Researcher: The target is a WXG100 family type VII secretion target from Micrococcales, possibly just one domain of it.

Target: MSPRRTAPRPRTASRVGRPLAALGASSVLLLGLGACSDGSVTIPEITLSSESLEQLADDARAQAQTIGDDVRSLTSRLDSLSGSLPDDARERVEEAVTAAQSAAEEARAALEDVSGSTGEAREQAEERVAEAEVRLDDASQQLQDATSGLSDVDASLDAALDALRDRVEELRADLDDATS

Starting antibody Fv, HC then LC, each chain numbered sequentially: VH: DVQLQESGPSLVKPSQTLSLTCSVTGDSITSGYWSWIRKFPGNRLEYMGYVNYGGDTYYNPSLKSRISITRDTSKNQYYLDLNSVTTEDTATYYCANDNLFYWGQGTLVTVSA VL: DIVLTQSPATLSVTPGNSVSLSCRASQSRLIMIHWYQQKSHESPRLLIKYNNVLDSGIPSRFSGSGSGTDFTLSINSVETEDFGMYFCQQFSSNPATFGGGTKLEIK

This is the structural model for those sequences.
Amino acid sequence: MSPRRTAPRPRTASRVGRPLAALGASSVLLLGLGACSDGSVTIPEITLSSESLEQLADDARAQAQTIGDDVRSLTSRLDSLSGSLPDDARERVEEAVTAAQSAAEEARAALEDVSGSTGEAREQAEERVAEAEVRLDDASQQLQDATSGLSDVDASLDAALDALRDRVEELRADLDDATS
Amino acid sequence: DVQLQESGPSLVKPSQTLSLTCSVTGDSITSGYWSWIRKFPGNRLEYMGYVNYGGDTYYNPSLKSRISITRDTSKNQYYLDLNSVTTEDTATYYCANDNLFYWGQGTLVTVSA
Amino acid sequence: DIVLTQSPATLSVTPGNSVSLSCRASQSRLIMIHWYQQKSHESPRLLIKYNNVLDSGIPSRFSGSGSGTDFTLSINSVETEDFGMYFCQQFSSNPATFGGGTKLEIK
């Protein structure tokens, strides 16, 4: 039986607001709205076997730990740069790093929920996975924006943010593959 | 699922070394940050330190040179040694993974003569 | 050290009403706040991580908000099982630190 790819999958930048977005507790509602544009079923599908889902969740746990390790290292680096970074650049870096950590955790939690659930709980977990993918994409963009011009200020910080972005993109790609 | 379990003595005499073991199942201690936290009577929580994925350690300066955190990756265990204890070290001791927010059940250690 | 100041120290509430618990950080550097509930003789129970991410299995009446130095845990329509101590924590800067706690009790 051929695998089913959900098409069309909306790829929108409209969810780029704050990571805290006023819709954070209501993120399920946002996913529902995004799916109605052409009359297609709006609920994301994850068609992997239960063994493949468990492996994906285990991989996401490891990736979230690595992202957490990178964020703690970045915190120390930002402390060492006191006064060297313009206030608005510092704010963009802090916001991007916070978004990355939060998005990775959402992805990890959502994948664990999918692997451990059935029925309505599974549908809710799949919606949470779709939300996490959007948040990872947003965090990746924030990290890219935050690195603009940083190599002239601190090459080590610039490299660390690029590495964090690569990890975020890897996790996002894994979620994208799981929802195809 | 990741689980953490503290083990060790429940009673230690002043001036001795308090030694605890955290046994970890469901994940490898070669990934993440693995910490010790204690809760004093009166509900104050104190972060004691960690050993991380690479074997690097961090110790809270409040414990000065009294603390040592070590690990044995072949047993998937990590350890707390707190030297020269006093009655002020009486607390419930927890081990925890900081990245995933998993806590052990805690073990009460009483320091008294 | 980043000092986390929780207020109020004790909060009395009638079940069904909503409350907000405050955690204020002494510095604004890259602070991500985690919230725990702890009942007598139990391990801390994680509620909210990274300011506003609800932990798996935690009721949606709990939510977190804030940034910079001011953070809030909100409980909408408090239930009787919500009594206990509430702690905020950060480990964005070494050493990790905890707030002094807010005791939530029935009015």
């Amino acid at each position: 039986m051929s695998p089913r790819r959900t098409a069309p999958r909306p790829r929108t930048a409209s969810r780029v607001g704050r990571p805290l977005a006023a819709l954070g507790a209501s993120s399920v509602l946002l996913l529902g709205l995004g799916a109605c544009s052409d009359g297609s079923v709006t609920i994301p599908e994850i068609t992997l076997s239960s063994e493949s889902l468990e492996q994906l969740a285990d991989d996401a746990r490891a990736q979230a730990q690595t992202i957490g390790d990178d964020v703690r290292s970045l915190t120390s680096r930002l402390d060492s740069l006191s006064g060297s970074l313009p206030d608005d650049a510092r704010e963009r870096v802090e916001e991007a790093v916070t978004a990355a950590q939060s998005a990775a955790e959402e992805a990890r939690a959502a994948l664990e929920d999918v692997s451990g659930s059935t029925g309505e709980a599974r549908e809710q977990a799949e919606e949470r996975v779709a939300e996490a993918e959007v948040r990872l994409d947003d965090a990746s963009q924030q990290l890219q924006d935050a690195t603009s011009g940083l190599s002239d200020v601190d090459a080590s910080l610039d490299a660390a943010l690029d590495a964090l972005r690569d990890r975020v993109e890897e996790l996002r790609a894994d979620l994208d593959d799981a929802t195809s | 699922d990741v689980q953490l379990q503290e083990s060790g003595p429940s009673l230690v005499k002043p001036s001795q070394t308090l030694s605890l073991t955290c046994s970890v199942t469901g994940d490898s201690i070669t990934s993440g940050y693995w910490s010790w936290i204690r809760k004093f009577p009166g509900n104050r929580l104190e972060y004691m330190g960690y050993v991380n994925y690479g074997g690097d350690t961090y110790y809270n300066p409040s414990l000065k040179s009294r603390i040592s955190i070590t690990r044995d990756t072949s047993k998937n265990q990590y350890y707390l040694d707190l030297n020269s204890v006093t009655t002020e070290d009486t607390a419930t001791y927890y081990c925890a993974n900081d990245n995933l927010f998993y806590w052990g059940q805690g073990t009460l250690v009483t320091v008294s003569a | 050290d980043i000092v986390l100041t929780q207020s109020p120290a004790t909060l009395s509430v009638t079940p069904g009403n909503s409350v907000s618990l405050s955690c204020r950080a002494s510095q604004s550097r890259l602070i991500m706040i985690h919230w725990y509930q702890q009942k007598s003789h139990e391990s801390p129970r994680l509620l909210i991580k990274y300011n506003n991410v609800l932990d798996s299995g935690i009721p949606s009446r709990f939510s977190g908000s804030g940034s910079g130095t001011d953070f809030t845990l909100s409980i909408n329509s408090v239930e009787t099982e919500d009594f206990g101590m509430y702690f905020c924590q950060q480990f964005s800067s070494n050493p990790a630190t905890f707030g002094g706690g807010t005791k939530l009790e029935i009015k």

Modeller: Everything I say about binding, good or bad, rests on scores of predicted structures, not on measurements.

Researcher: Is HC N97P an upgrade over the baseline for binding?

Modeller: No, it's a predicted downgrade, so the starting design stays the baseline. N97 sits in CDR-H3 and only grazes target Q65. P97 has no lasting contact, and the antibody settles in a different pose. Proline stiffens a backbone, which may disturb the loop that also carries D98 and N99.

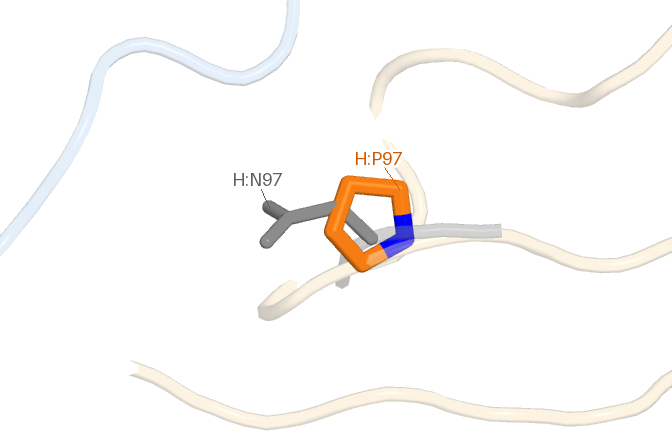
HC N97P, with the old side chain gray and the new one orange; no target residue is close enough to be drawn. Here and below, any dashes link polar atoms that lie close in one sampled model; the text follows the consensus of the predictions, so the two can differ.

Researcher: Before I put HC Y33K on the order sheet, tell me: does it hurt binding to the target?

Modeller: Yes, predicted binding suffers badly, and the baseline is unchanged. In CDR-H1, Y33 lays its ring against target D69 and R72. The K33 mutant gives no pose reliable enough to read contacts from. A likely reason is that lysine gives up the aromatic surface and adds positive charge beside R72.

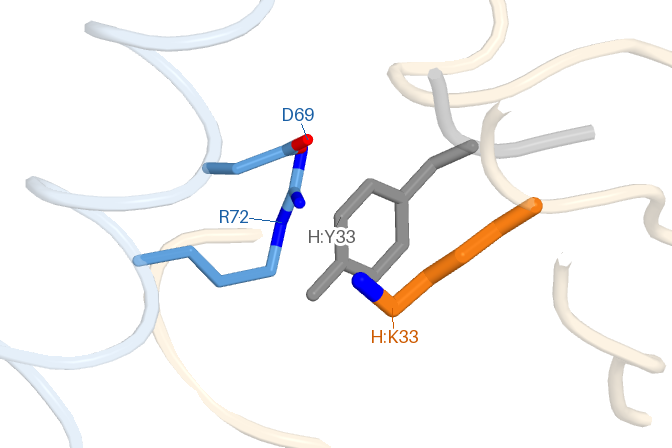
HC Y33K, shown with target D69 and R72.

Researcher: Is HC D27G likely to be harmful to binding?

Modeller: No, it's likely neutral, and the baseline stays. D27, also in CDR-H1, forms a salt bridge with target R61. G27 has no side chain to replace it and makes no steady contact. That suggests this bridge adds little to predicted binding.

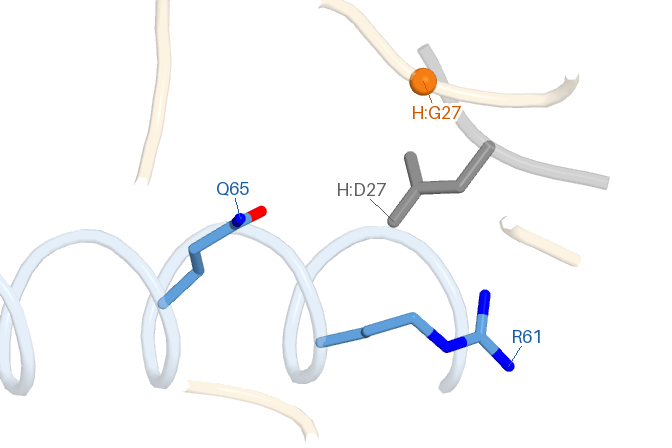
HC D27G, shown with target R61 and Q65.

Researcher: Is LC R29Y an upgrade over the baseline?

Modeller: No, a downgrade by prediction, and it isn't kept. R29 in CDR-L1 lies against target R90, an awkward pairing of two positive charges. Y29 hydrogen-bonds to R90 and packs against both R90 and E94. That looks like a better set of contacts, so they don't explain the poorer result.

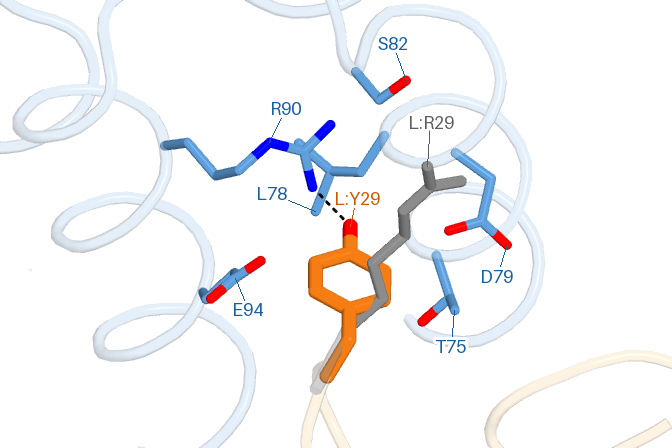
LC R29Y, shown with target residues including R90 and E94.

Researcher: And LC S93L: does it hurt binding to the target?

Modeller: No, it's essentially neutral in the predictions, so the baseline holds. S93 in CDR-L3 just brushes target D79, and L93 just brushes T75. The position sits at the margin of the interface, where a larger greasy side chain seems to find little to cover.

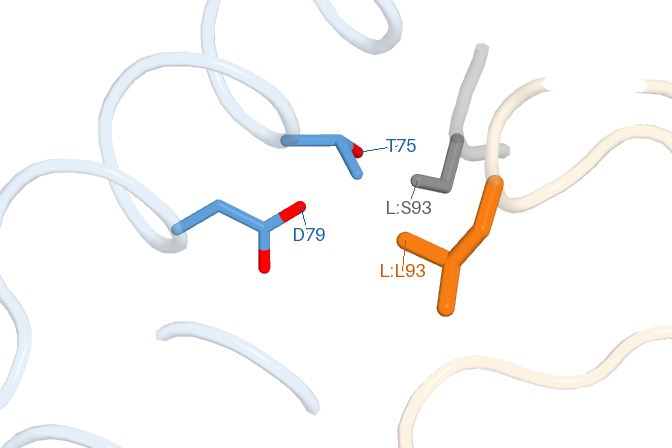
LC S93L, shown with target T75 and D79.

Researcher: Is LC N94D likely to be harmful?

Modeller: No, likely neutral, with no change of baseline. N94, in CDR-L3, has only a glancing contact with target R72, while D94 gains a salt bridge with target R5. But the pose shifts, and HC Y33 loses its packing on R72 and LC Y50 its hydrogen bond to Q101. Those losses may cancel the new bridge.

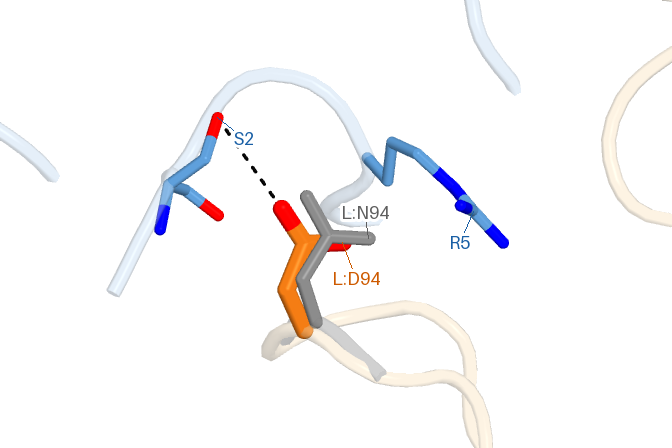
LC N94D, shown with target S2 and R5.

Researcher: Is HC D98S an upgrade over the baseline for binding?

Modeller: No, it's a severe downgrade by prediction, and the baseline remains. D98 in CDR-H3 forms a salt bridge with target R72. Serine is polar but uncharged, so it can't form one. The mutant has no trustworthy pose, which would fit D98 being an anchor for the complex.

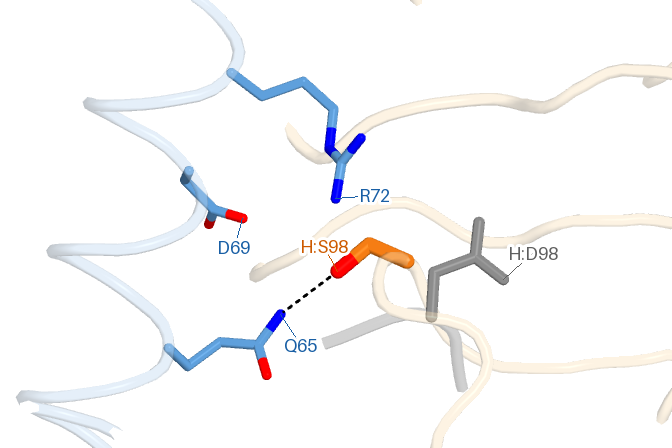
HC D98S, shown with target Q65, D69 and R72.

Researcher: Before LC L30F goes on the order sheet: does it hurt binding?

Modeller: No, predicted binding is essentially unchanged, and so is the baseline. L30 in CDR-L1 packs against target T75, E94 and V97; F30 packs against E94, E95 and T98. The pose shifts, adding a hydrogen bond from HC Y47 to R72 and a salt bridge from LC D55 to R108, yet no net gain is predicted. Both side chains are hydrophobic, which may be why the swap is tolerated.

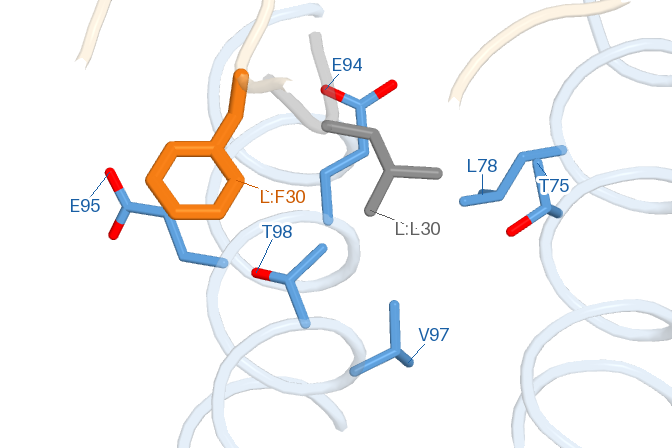
LC L30F, shown with target residues including T75, E94, V97 and T98.

Researcher: Is HC N99Q likely to be harmful to binding?

Modeller: No, likely neutral, and the baseline stands. The side chain of N99, in CDR-H3, hydrogen-bonds to the backbone of target Q65 and to D69, and packs on Q65. Q99 loses all of that and merely skims R72. The contacts alone would suggest a loss, so they don't account for this result.

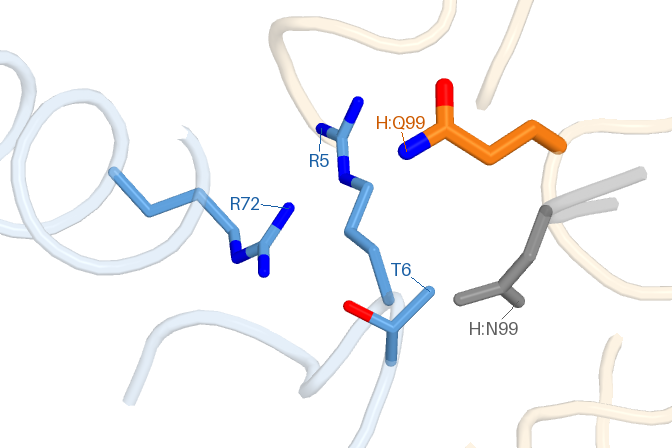
HC N99Q, shown with target R5, T6 and R72.

Researcher: Is LC L54R an upgrade over the baseline?

Modeller: Yes, it's a predicted upgrade, and this mutant becomes the baseline. Residue 54 is in CDR-L2, and its backbone hydrogen bond to target R128 survives the replacement. The new side chain puts a positive charge near R128, which shouldn't help by itself. The pose also shifts: the HC G32 backbone now hydrogen-bonds to D69 and HC Y47 to R72, while LC L30 loses its packing on T75 and V53 on S102. The gain may come from that shift, but the contacts don't settle it.

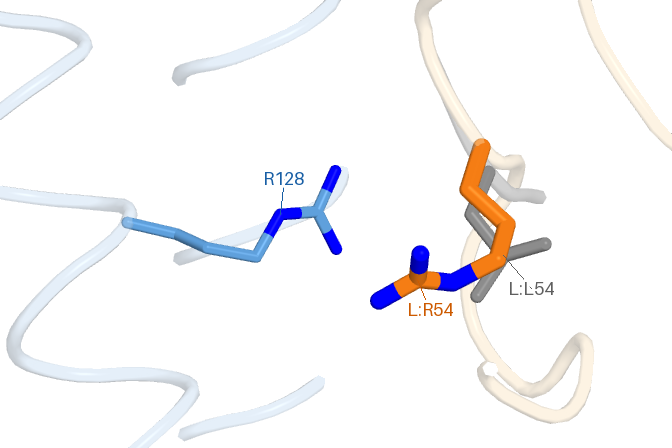
LC L54R, shown with target R128.

Researcher: On that new baseline, does LC M32F hurt binding to the target?

Modeller: No, it's essentially neutral by prediction, so L54R stays the baseline. M32 in CDR-L1 now packs on target T98, and F32 reaches V71, T98 and Q101. LC L30 gains packing on T75 and V53 on E105, but LC R29 loses a salt bridge with E94 and Y50 its packing on S102. Gains and losses may roughly balance.

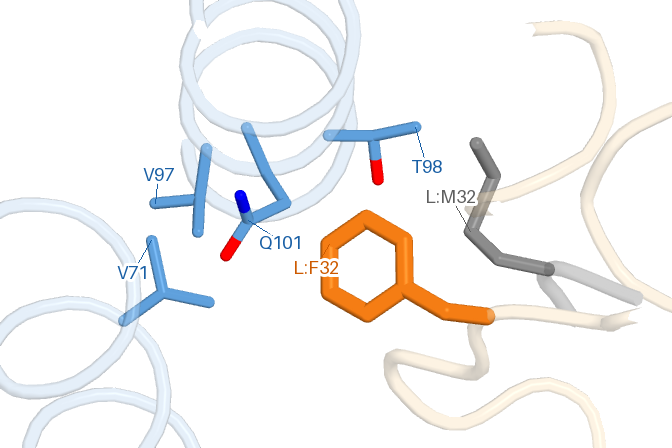
LC M32F, shown with target V71, V97, T98 and Q101.

Researcher: Is LC Y50H likely to be harmful to binding?

Modeller: Yes, likely very harmful, and it's dropped. In CDR-L2, Y50 hydrogen-bonds to target Q101 and packs on Q101, S102 and E105. H50 still packs on Q101 and E105 but loses the hydrogen bond and S102, and the whole pose changes. Histidine's smaller, more polar ring is probably a poor stand-in for tyrosine here.

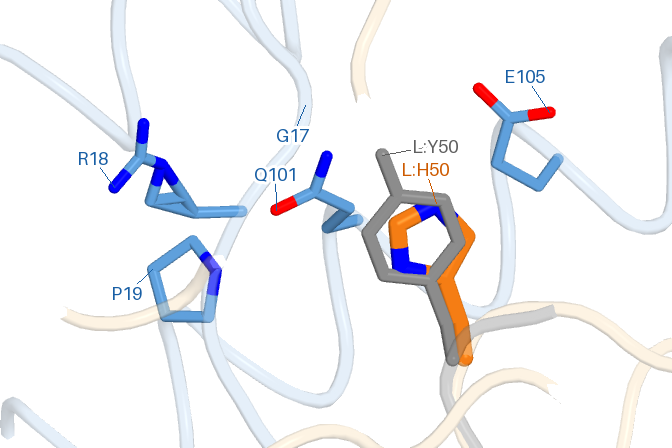
LC Y50H, shown with target residues including Q101 and E105.

Researcher: Is HC G26D an upgrade?

Modeller: No, it's a predicted downgrade, and the baseline is kept. Residue 26, at the start of CDR-H1, has no steady target contact as glycine or as aspartate. The pose shifts, though. LC L30, M32 and N52 pick up contacts with T75, Q101 and R135, while the HC loses G32's hydrogen bond to D69, Y33's packing on D69 and Y47's hydrogen bond to R72. Those HC losses may outweigh the LC gains.

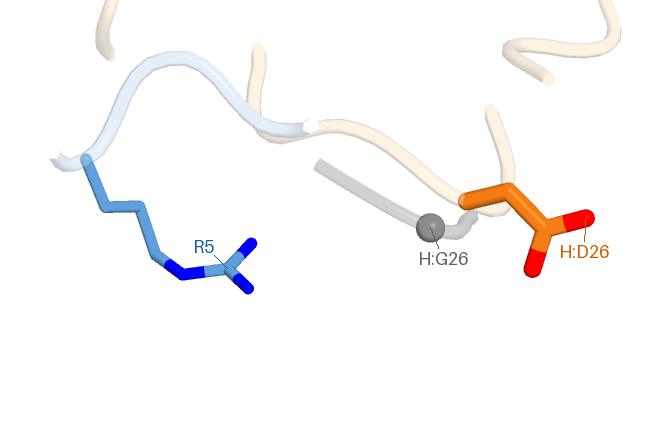
HC G26D, shown with target R5.

Researcher: And LC S56L: does it hurt binding to the target?

Modeller: Yes, predicted binding suffers, and the baseline doesn't move. S56 in CDR-L2 packs on target A109 and E112 and hydrogen-bonds to D113. L56 keeps only E112, since leucine's side chain can't hydrogen-bond. The same three HC contacts vanish as with G26D, so the local loss may not be the whole story.

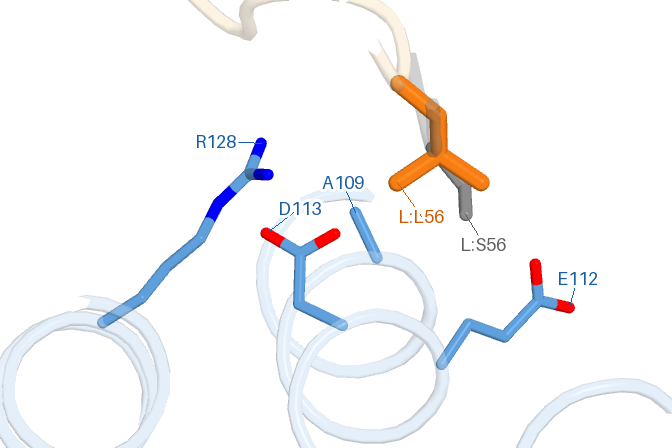
LC S56L, shown with target A109, E112, D113 and R128.

Researcher: Is HC L100Q likely to be harmful to binding?

Modeller: No, likely beneficial, and it joins L54R in the baseline. L100, in CDR-H3, packs on target Q65. Q100 packs on R61, Q65 and R108, and its side chain hydrogen-bonds to the backbone of R61 and to Q65 and R108. A polar side chain plausibly suits these polar and charged neighbours better than a greasy one.

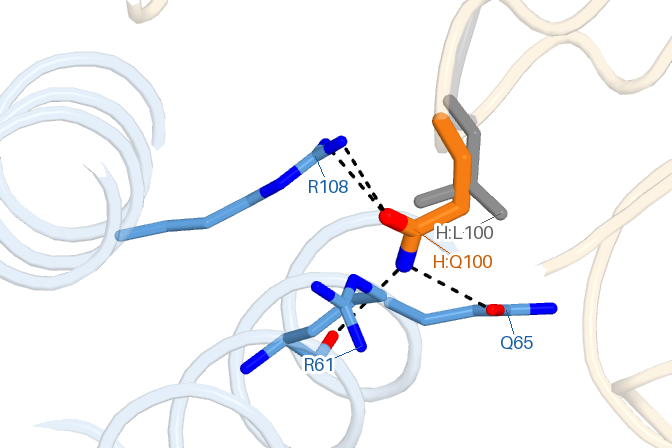
HC L100Q, shown with target R61, Q65 and R108.

Researcher: Back to LC position 29: is R29G an upgrade over the baseline?

Modeller: Yes, a predicted upgrade, and it's carried forward. On this baseline R29 has a salt bridge with target E94 but also sits near the like-charged R90. G29 barely meets E94. As the pose shifts, L30 packs on V97, and the backbones of F91 and S92 hydrogen-bond to R72 and T75. On the HC, G32 loses its bond to D69, and Q100 its packing on Q65 and R108. Glycine removes both charge and bulk, whereas tyrosine, which fared worse on the earlier baseline, removes only the charge. Losing the bulk may therefore matter.

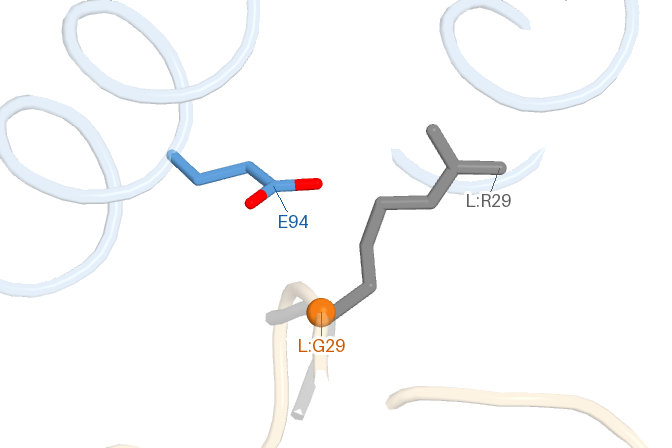
LC R29G, shown with target E94.

Researcher: Which design comes out on top?

Modeller: The one with LC L54R, HC L100Q and LC R29G together, predicted to be far better than the start: VH: DVQLQESGPSLVKPSQTLSLTCSVTGDSITSGYWSWIRKFPGNRLEYMGYVNYGGDTYYNPSLKSRISITRDTSKNQYYLDLNSVTTEDTATYYCANDNQFYWGQGTLVTVSA VL: DIVLTQSPATLSVTPGNSVSLSCRASQSGLIMIHWYQQKSHESPRLLIKYNNVRDSGIPSRFSGSGSGTDFTLSINSVETEDFGMYFCQQFSSNPATFGGGTKLEIK

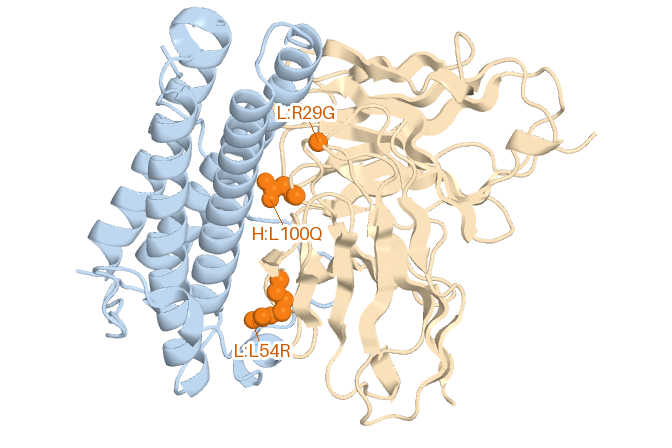
The whole final complex, target pale blue and binder pale orange, with the side chains that differ from the start as orange spheres.

Researcher: So what does this target want from a binder?

Modeller: On the HC, the predictions favor an acid at 98 to pair with target R72, an aromatic at 33 against D69 and R72, and a polar side chain at 100 among R61, Q65 and R108. D27 and N99 look more forgiving: each tolerated a replacement in the starting design.

On the LC, they favor tyrosine at 50 against Q101, S102 and E105, and a small polar residue at 56 near E112 and D113. Positions 30 and 32 suit hydrophobic side chains along T75, E94, V97, T98 and Q101, and phenylalanine does about as well at either. Glycine is preferred at 29 and arginine at 54, though the reasons there are less clear.

What to avoid, by the same predictions, is positive charge at HC 33, loss of the acid at HC 98, proline at HC 97, aspartate at HC 26, histidine at LC 50 and leucine at LC 56. A new contact isn't enough by itself: N94D gains a salt bridge and R29Y a hydrogen bond, and neither is predicted to improve binding.